# Side-chain replacements in a minibinder against an HTH-type transcriptional regulator

The starting design is a 66-residue minibinder with three helices, two of which lie against an HTH-type transcriptional regulator from Lentisphaerota. All structures and binding effects described here are computed, and none has been measured.

Target sequence: MTPASRDIPSPIRSLIEAAGHFTQSLGLGRVLGQIYAFLYFTPHPRTLDDLTHALGISKGSASMGVRQLAQWGALEPVWVKGDRKDYYRARDNFGRILKNILQDMAGKRLEASAMALTEAEHAIHPHPSPGIDPDSEAFIQQRLETLRAFQHKIQSAWGSFAVGFLSK

Starting design: SSLSEERLAAIATAVVVVVKEETGDDSEEAIERATREATQVAVVLGADPDEARRLIEQAVRRLRSS

Structure prediction before any mutation:
Amino acid sequence: MTPASRDIPSPIRSLIEAAGHFTQSLGLGRVLGQIYAFLYFTPHPRTLDDLTHALGISKGSASMGVRQLAQWGALEPVWVKGDRKDYYRARDNFGRILKNILQDMAGKRLEASAMALTEAEHAIHPHPSPGIDPDSEAFIQQRLETLRAFQHKIQSAWGSFAVGFLSK
Amino acid sequence: SSLSEERLAAIATAVVVVVKEETGDDSEEAIERATREATQVAVVLGADPDEARRLIEQAVRRLRSS
């Protein structure tokens, strides 16, 4: 049993659980919300070991979660002179953090879709595949061209949307 | 069409927060924009457009009435 020498007060623990539920609802997993909320309510910067002990998570989960949160600008490293440990502190710009999360989720989805189309196109071009008759392959190729044009339009519209709404 | 209603509501909440922070208000115009923007995010994430719009409108109305 890990000693909880600094037990999280019950109201703060409830907020940590609520933040975890929110990131779970976004499909990001509860650990991200829990780490952020813990750091947000902690007056001093904390290490990965502090996160594992306070939240009951593995060091691997703490490390991956901190890296992701830092990428979204949700936390920042704190340099402590003479100490080799990495310390972290939450930032409180909720709007920017949420914009970065939304932009990352959508961007990754769009990139995955584009890659899937490219792979399908390479599998069909330039000649008929064995086991598929020529008329079926031609039909599939035409559908892939239509999907590519549509995917390109969506990605262009998203780029304009992201600049106008998410990047500012 | 794999986004759950809970996930759509979380997206709606995030976008409403962003819009309110930028505009500093919760006007009907700001809320309608948040609904439109959240629907666009949800569709990019794989939601059915008609289902996403319907569920997001419901979620935004719940947030506004709170």
């Amino acid at each position: 049993m890990t000693p909880a020498s600094r037990d999280i007060p019950s109201p703060i623990r409830s907020l940590i659980e609520a933040a975890g539920h929110f990131t779970q609802s976004l499909g990001l997993g509860r650990v991200l919300g829990q780490i952020y909320a813990f750091l947000y309510f902690t007056p001093h910067p904390r290490t990965l070991d502090d996160l594992t002990h306070a939240l009951g998570i593995s060091k691997g989960s703490a490390s991956m979660g901190v890296r992701q949160l830092a990428q979204w600008g949700a936390l920042e490293p704190v340099w402590v002179k003479g100490d080799r440990k990495d310390y972290y502190r939450a930032r409180d710009n909720f709007g920017r953090i949420l914009k970065n999360i939304l932009q990352d989720m959508a961007g990754k989805r769009l990139e995955a879709s584009a890659m899937a189309l490219t792979e399908a196109e390479h599998a069909i071009h330039p000649h008929p595949s064995p086991g598929i008759d020529p008329d079926s392959e031609a039909f599939i190729q035409q559908r892939l061209e239509t999907l590519r044009a549509f995917q390109h339009k969506i990605q262009s519209a998203w780029g304009s949307f992201a600049v106008g709404f998410l990047s500012k | 069409s794999s986004l759950s209603e809970e996930r759509l509501a979380a997206i709606a909440t995030a976008v409403v927060v962003v819009v309110k922070e930028e505009t500093g208000d919760d006007s009907e115009e700001a809320i309608e924009r948040a609904t439109r923007e959240a629907t666009q995010v949800a569709v990019v994430l794989g939601a059915d457009p008609d289902e996403a719009r319907r569920l997001i409108e419901q979620a935004v109305r719940r947030l506004r009435s709170s």

Binder helix 1 runs from the target's H21, F22, S25 and L26 to its F94, G95, L98, K99 and L102, and also reaches target F165. Helix 2 covers the target's M105, A106, L110, W158, F161 and F165. The interface is largely hydrophobic, with polar contacts from the binder's E6, R7, E21 and E22.

Each variant is built on, and compared with, the best design up to that point, called the parent sequence. Replacements always refer to binder positions.

## 1. Variant V17F

V17, in binder helix 1, rests against target L98. Replacing it with phenylalanine is predicted to be advantageous. The ring keeps that contact and reaches target F94, while binder V18 now also meets L98. The larger side chain probably covers hydrophobic surface that valine leaves open. V17F is carried forward.

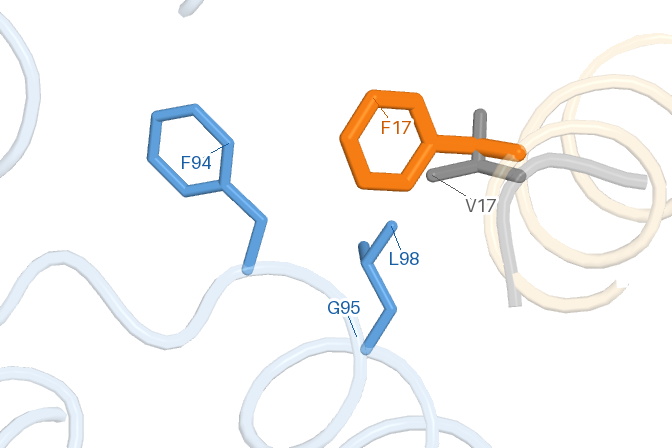
V17F beside target F94, G95 and L98, with the old side chain in gray, the new one in orange and target residues in blue. Dashes in these pictures mark polar contacts in a single prediction; the discussion ignores those that don't recur across predictions.

## 2. Variant V18I, R64A

Binder V18 touches the target's L98, K99 and F165, whereas R64, in helix 3, has no persistent target contact. Together the replacements are predicted to be highly advantageous. I18 has the same neighbours as valine, and A64 makes no lasting contact. Isoleucine's extra carbon may fill the site more snugly, but an indirect effect of R64A cannot be excluded. Both enter the parent sequence.

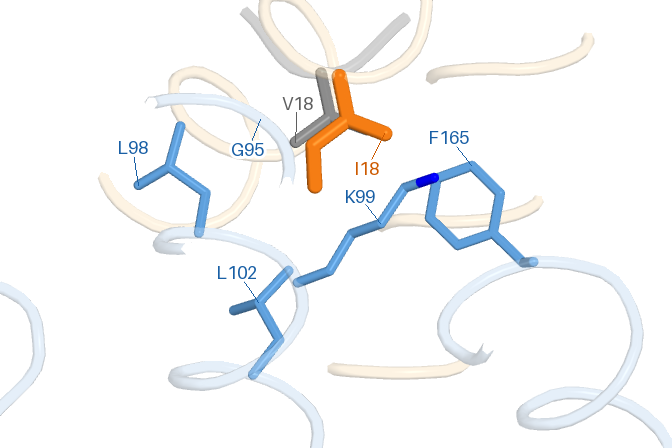
V18I among target G95, L98, K99, L102 and F165.

## 3. Variant R7Q, I18F

In helix 1, R7 lies against target L26 and hydrogen-bonds to its backbone, and I18 sits among target L98, K99 and F165. The combination is predicted to be severely damaging, and no reliable binding arrangement emerges. Glutamine may be too short to reach the backbone, or phenylalanine too bulky for its site. The parent sequence is kept.

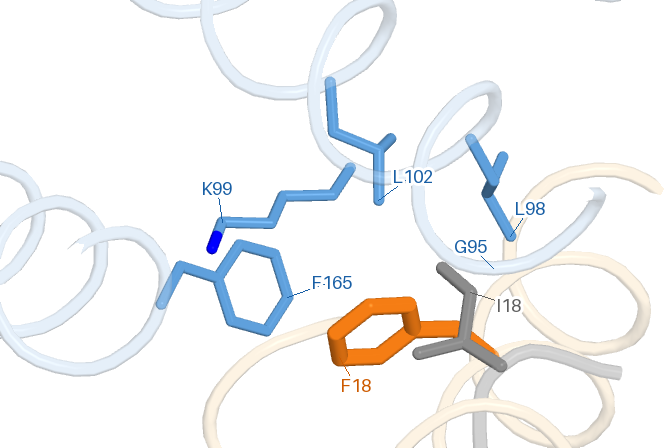
I18F with target G95, L98, K99, L102 and F165.

## 4. Variant R33E

R33, in binder helix 2, leans on target F165. Glutamate here is predicted to be damaging. It only grazes the ring, and binder V15 loses its own contact with F165. Arginine's long chain and flat guanidinium group plausibly suit an aromatic surface better than a shorter, negative side chain. R33 stays.

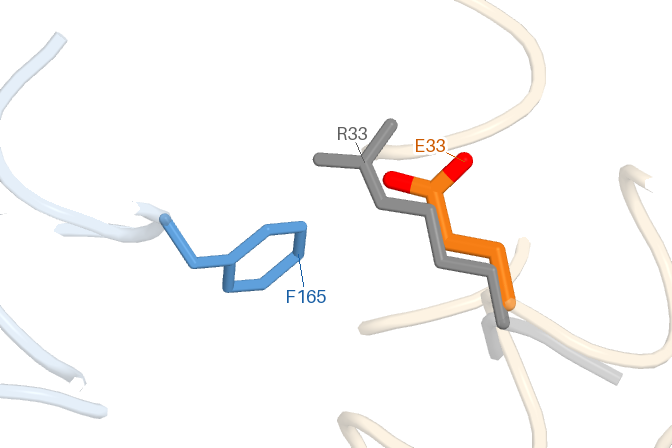
R33E next to target F165.

## 5. Variant R7M

This variant changes only R7, the binder's hydrogen-bond partner for the backbone of target L26. The effect is predicted to be strongly damaging, with no dependable model of the complex. Methionine is long and flexible, but its side chain cannot donate a hydrogen bond, which suggests that this polar contact helps to locate helix 1. The replacement is discarded.

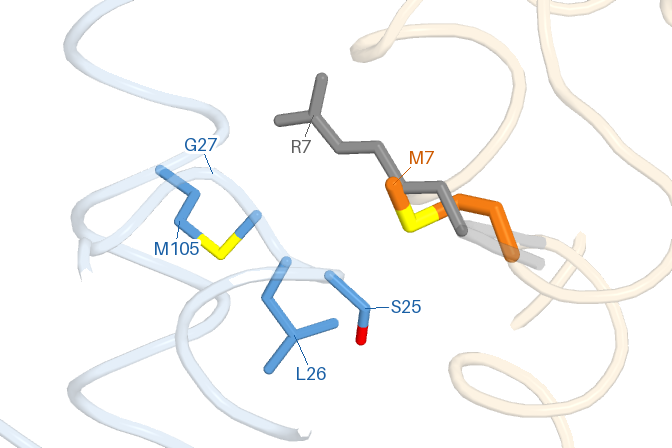
R7M near target S25, L26, G27 and M105.

## 6. Variant V41I, L45Q

Within helix 2, V41 contacts target W158 and F161, and L45 contacts target M105. The pair is predicted to be damaging, even though contacts are added. I41 also reaches target L102, Q45 stays against M105 and hydrogen-bonds to its backbone, and binder R7 gains a bond to the backbone of target S25. The cost of partly burying a polar amide may outweigh these gains, although the two effects are not separated. Neither replacement is adopted.

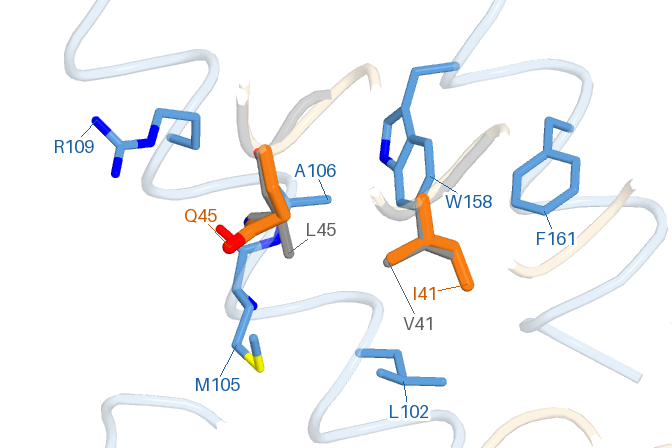
V41I and L45Q with target L102, M105, A106, R109, W158 and F161.

## 7. Variant E21L, R33L

Binder E21 hydrogen-bonds to the backbone of target G95, and binder R33 rests on target F165. Leucine at both positions is predicted to be very damaging, leaving the binder's placement uncertain. Leucine can reproduce neither glutamate's hydrogen bond nor arginine's reach, and either loss could be responsible. The parent sequence stands.

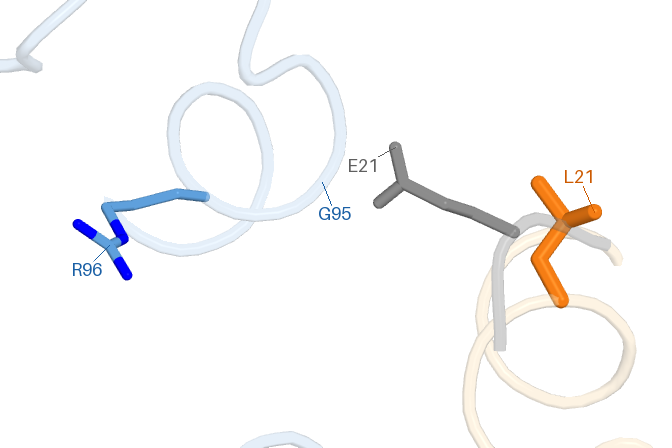
E21L near target G95 and R96.

## 8. Variant F17T, I18W

In the parent sequence, F17 covers target F94, G95 and L98, while I18 meets target L98, K99 and F165. These replacements are predicted to be severely damaging, and no convincing complex forms in the model. Threonine probably gives up the ring's coverage, and tryptophan may overcrowd the adjacent site. F17 and I18 are retained.

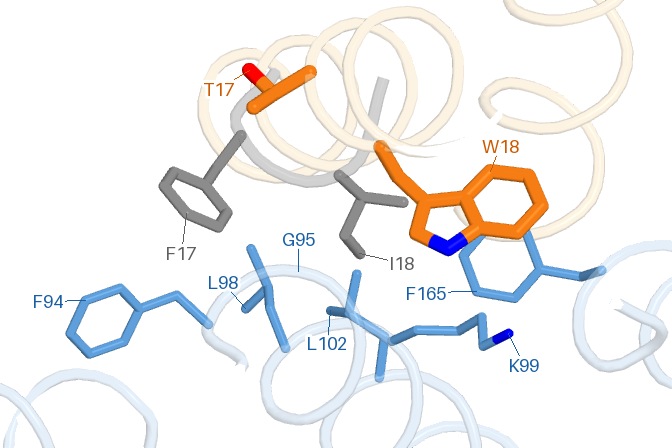
F17T and I18W with target F94, G95, L98, K99, L102 and F165.

## 9. Variant Q40I, V41I

On helix 2, Q40 touches target F161, and V41 touches both W158 and F161. Isoleucine at both positions is predicted to be advantageous. I40 remains on F161, and I41 adds target L102 to its partners. More nonpolar surface against this aromatic patch is a likely explanation, though neither replacement is tested alone. The shared V41I also makes L45Q the likelier liability in variant 6. Both isoleucines join the parent sequence.

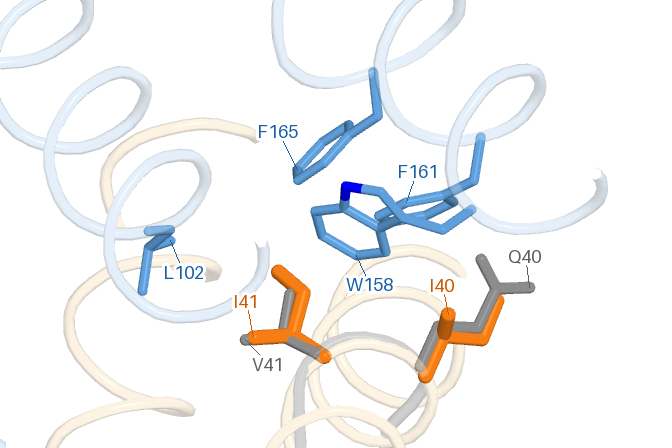
Q40I and V41I against target L102, W158, F161 and F165.

## 10. Variant E6G, L45F

Binder E6 hydrogen-bonds to target H21 and S25 and lies against the latter, while binder L45 contacts target M105. The double replacement is predicted to be highly damaging, and the binder finds no well-defined position. Glycine removes the hydrogen-bonding side chain and may loosen helix 1, and a rigid ring may fit poorly beside M105. Neither is kept.

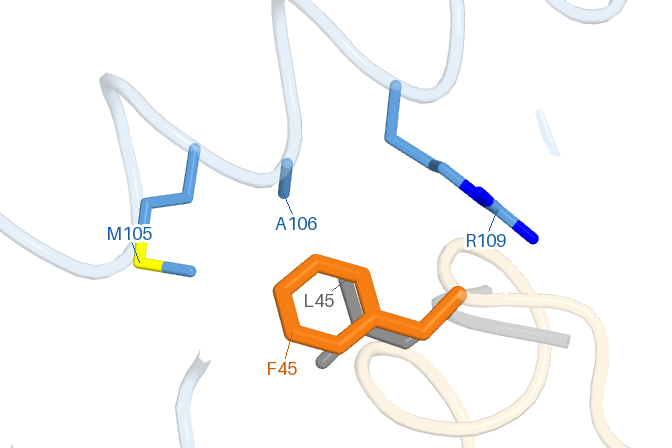
L45F beside target M105, A106 and R109.

## 11. Variant R7M

R7M is now made in the parent sequence carrying I40 and I41, where R7 still bonds to the backbone of target L26. Once more it is predicted to be strongly damaging, with no trustworthy docked structure. The improved helix 2 apparently cannot make up for the loss of arginine, so R7 stays.

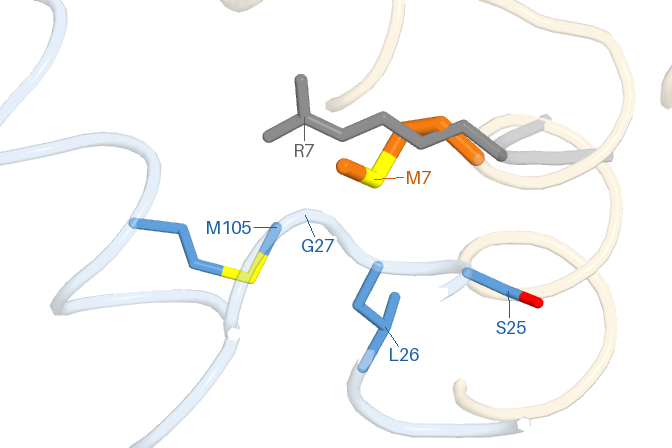
R7M laid onto the earlier design's pose, with target S25, L26, G27 and M105.

## 12. Variant T13A, E37K

T13 in helix 1 sits against target F22, and E37 in helix 2 lies along target F161 and F165. Changing both is predicted to be very damaging. A13 scarcely reaches F22, and binder V15 and V19 lose contact with F165. K37 keeps both aromatic partners, and the backbone of binder L45 gains a hydrogen bond to target R109. Looser packing along helix 1 may explain the result, but this variant cannot assign it to either replacement. The parent sequence is unchanged.

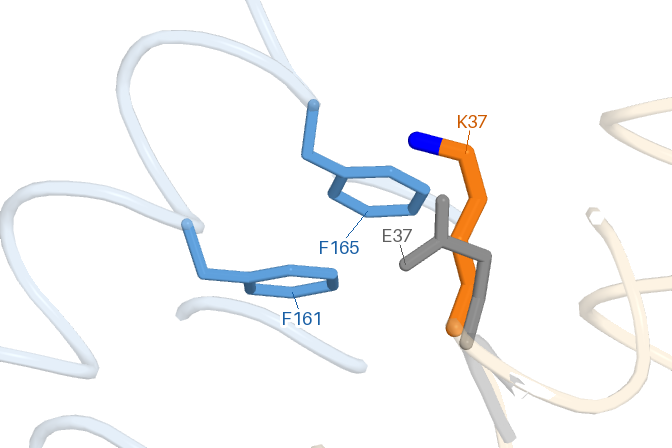
E37K alongside target F161 and F165.

## 13. Variant R7M, S65R

The replacement of R7, which bonds to target L26, is paired with one at S65, a helix 3 residue with no stable target contact. The variant is predicted to be severely damaging, and its binding mode is unresolved. R7M alone has a comparable effect, so little can be learned about S65R. Both are dropped.

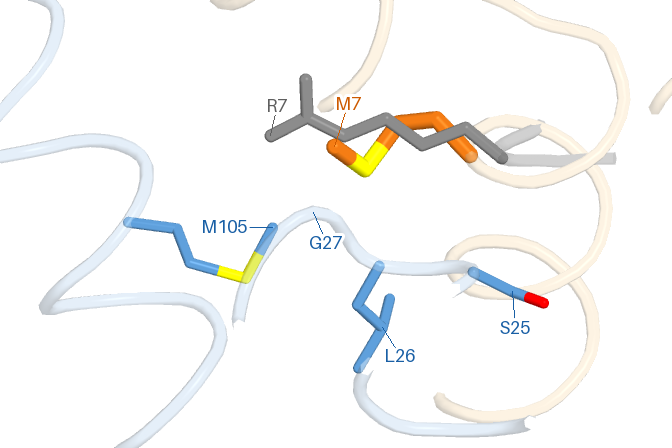
R7M near target S25, L26, G27 and M105, superimposed on the earlier design's pose.

## 14. Variant R7M, E37K

Here the binder residues replaced are R7, on target L26, and E37, on target F161 and F165. The result is predicted to be strongly damaging, although the contacts can be modelled. M7 touches target S25 and L26 without the backbone hydrogen bond, and binder E6 loses its bond to S25. K37 keeps its partners, and the backbone of binder L45 again bonds to target R109. Nonpolar contact at position 7 seems a poor substitute for the polar network. The variant is set aside.

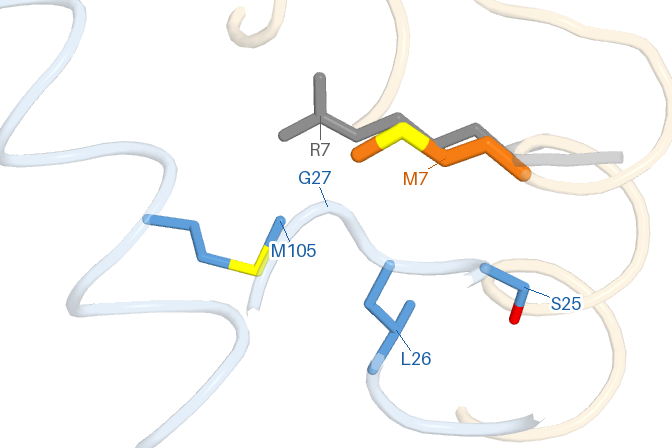
R7M with target S25, L26, G27 and M105.

## 15. Variant R7M, R33E

Two binder arginines are replaced, R7 at target L26 and R33 at target F165. This is predicted to be highly damaging and yields no credible bound arrangement. Each replacement was unfavourable alone, and the pair presumably weakens two separate parts of the interface. Both arginines remain.

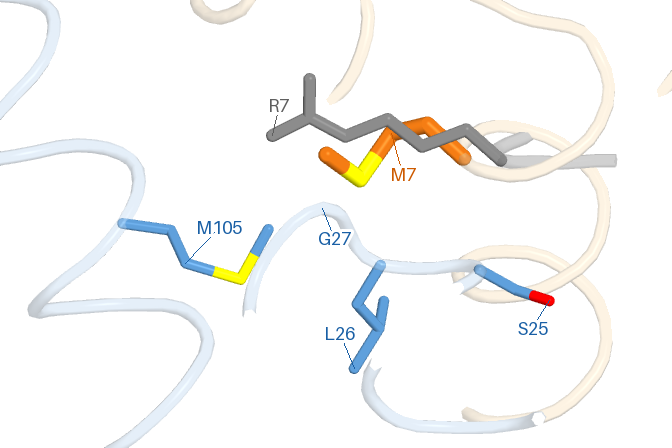
R7M placed on the earlier design's pose, beside target S25, L26, G27 and M105.

## 16. Variant E37K, L55I

Binder E37 contacts target F161 and F165, while L55 in helix 3 has no regular target partner. The replacements are predicted to be tolerated, with essentially no change. K37 keeps both contacts, I55 makes no lasting one, and the bond between the binder's L45 backbone and target R109 reappears. Position 37 may contribute mainly through its aliphatic portion, whatever its charge. This points to T13A as the likelier cause of the loss in variant 12. With no gain, the parent sequence is retained.

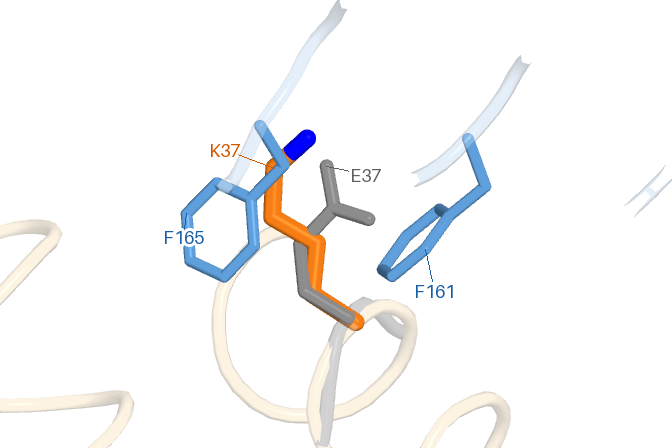
E37K against target F161 and F165.

## 17. Variant V44S

V44, in binder helix 2, nestles among target A106, L110 and W158. Serine at this position is predicted to be severely damaging. It touches only W158, and binder V15 loses contact with target F165. The small, polar side chain probably leaves a hydrophobic recess underfilled. V44 is kept.

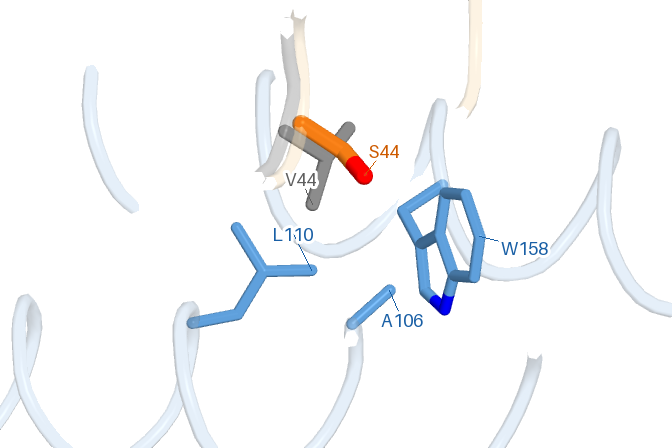
V44S with target A106, L110 and W158.

## The final design and what the target favors

The best design is variant 9, which carries V17F, V18I, Q40I, V41I and R64A. Its interface is modelled with confidence, and it is predicted to bind far better than the starting design.

Final design: SSLSEERLAAIATAVVFIVKEETGDDSEEAIERATREATIIAVVLGADPDEARRLIEQAVRRLASS

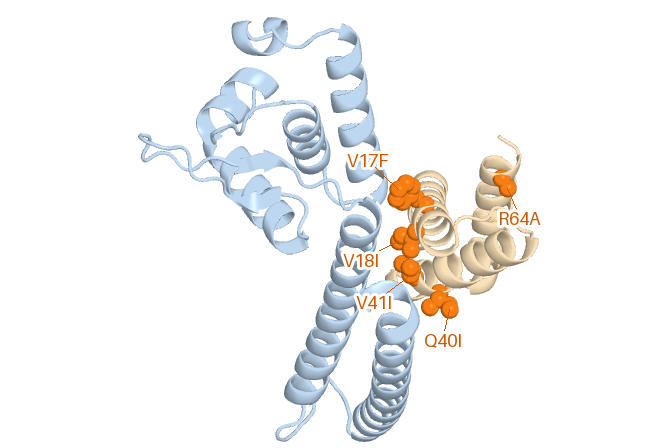
The final complex, with the target in pale blue, the binder in pale orange and side chains that differ from the start as orange spheres.

The predictions favor close hydrophobic packing from both helices. Binder position 17 suits an aromatic ring over target F94 and L98, and position 44 needs a nonpolar side chain such as valine among target A106, L110 and W158. Isoleucines at 18, 40 and 41 belong to the improved designs, although each arrived with another replacement.

The models also favor keeping binder R7 for its hydrogen bond to the backbone of target L26, and R33 against target F165. With less certainty, they support the binder's hydrogen-bonding E6 and E21, T13 on target F22, and L45 on target M105. The salt bridge from binder E22 to target K99 persists but is untested, and position 37 appears to accept either glutamate or lysine.

The clearest replacements to avoid are methionine at 7, glutamate at 33 and serine at 44. Aromatic residues at 18, and glutamine or phenylalanine at 45, are also suspect, though they are seen only in combination with other changes.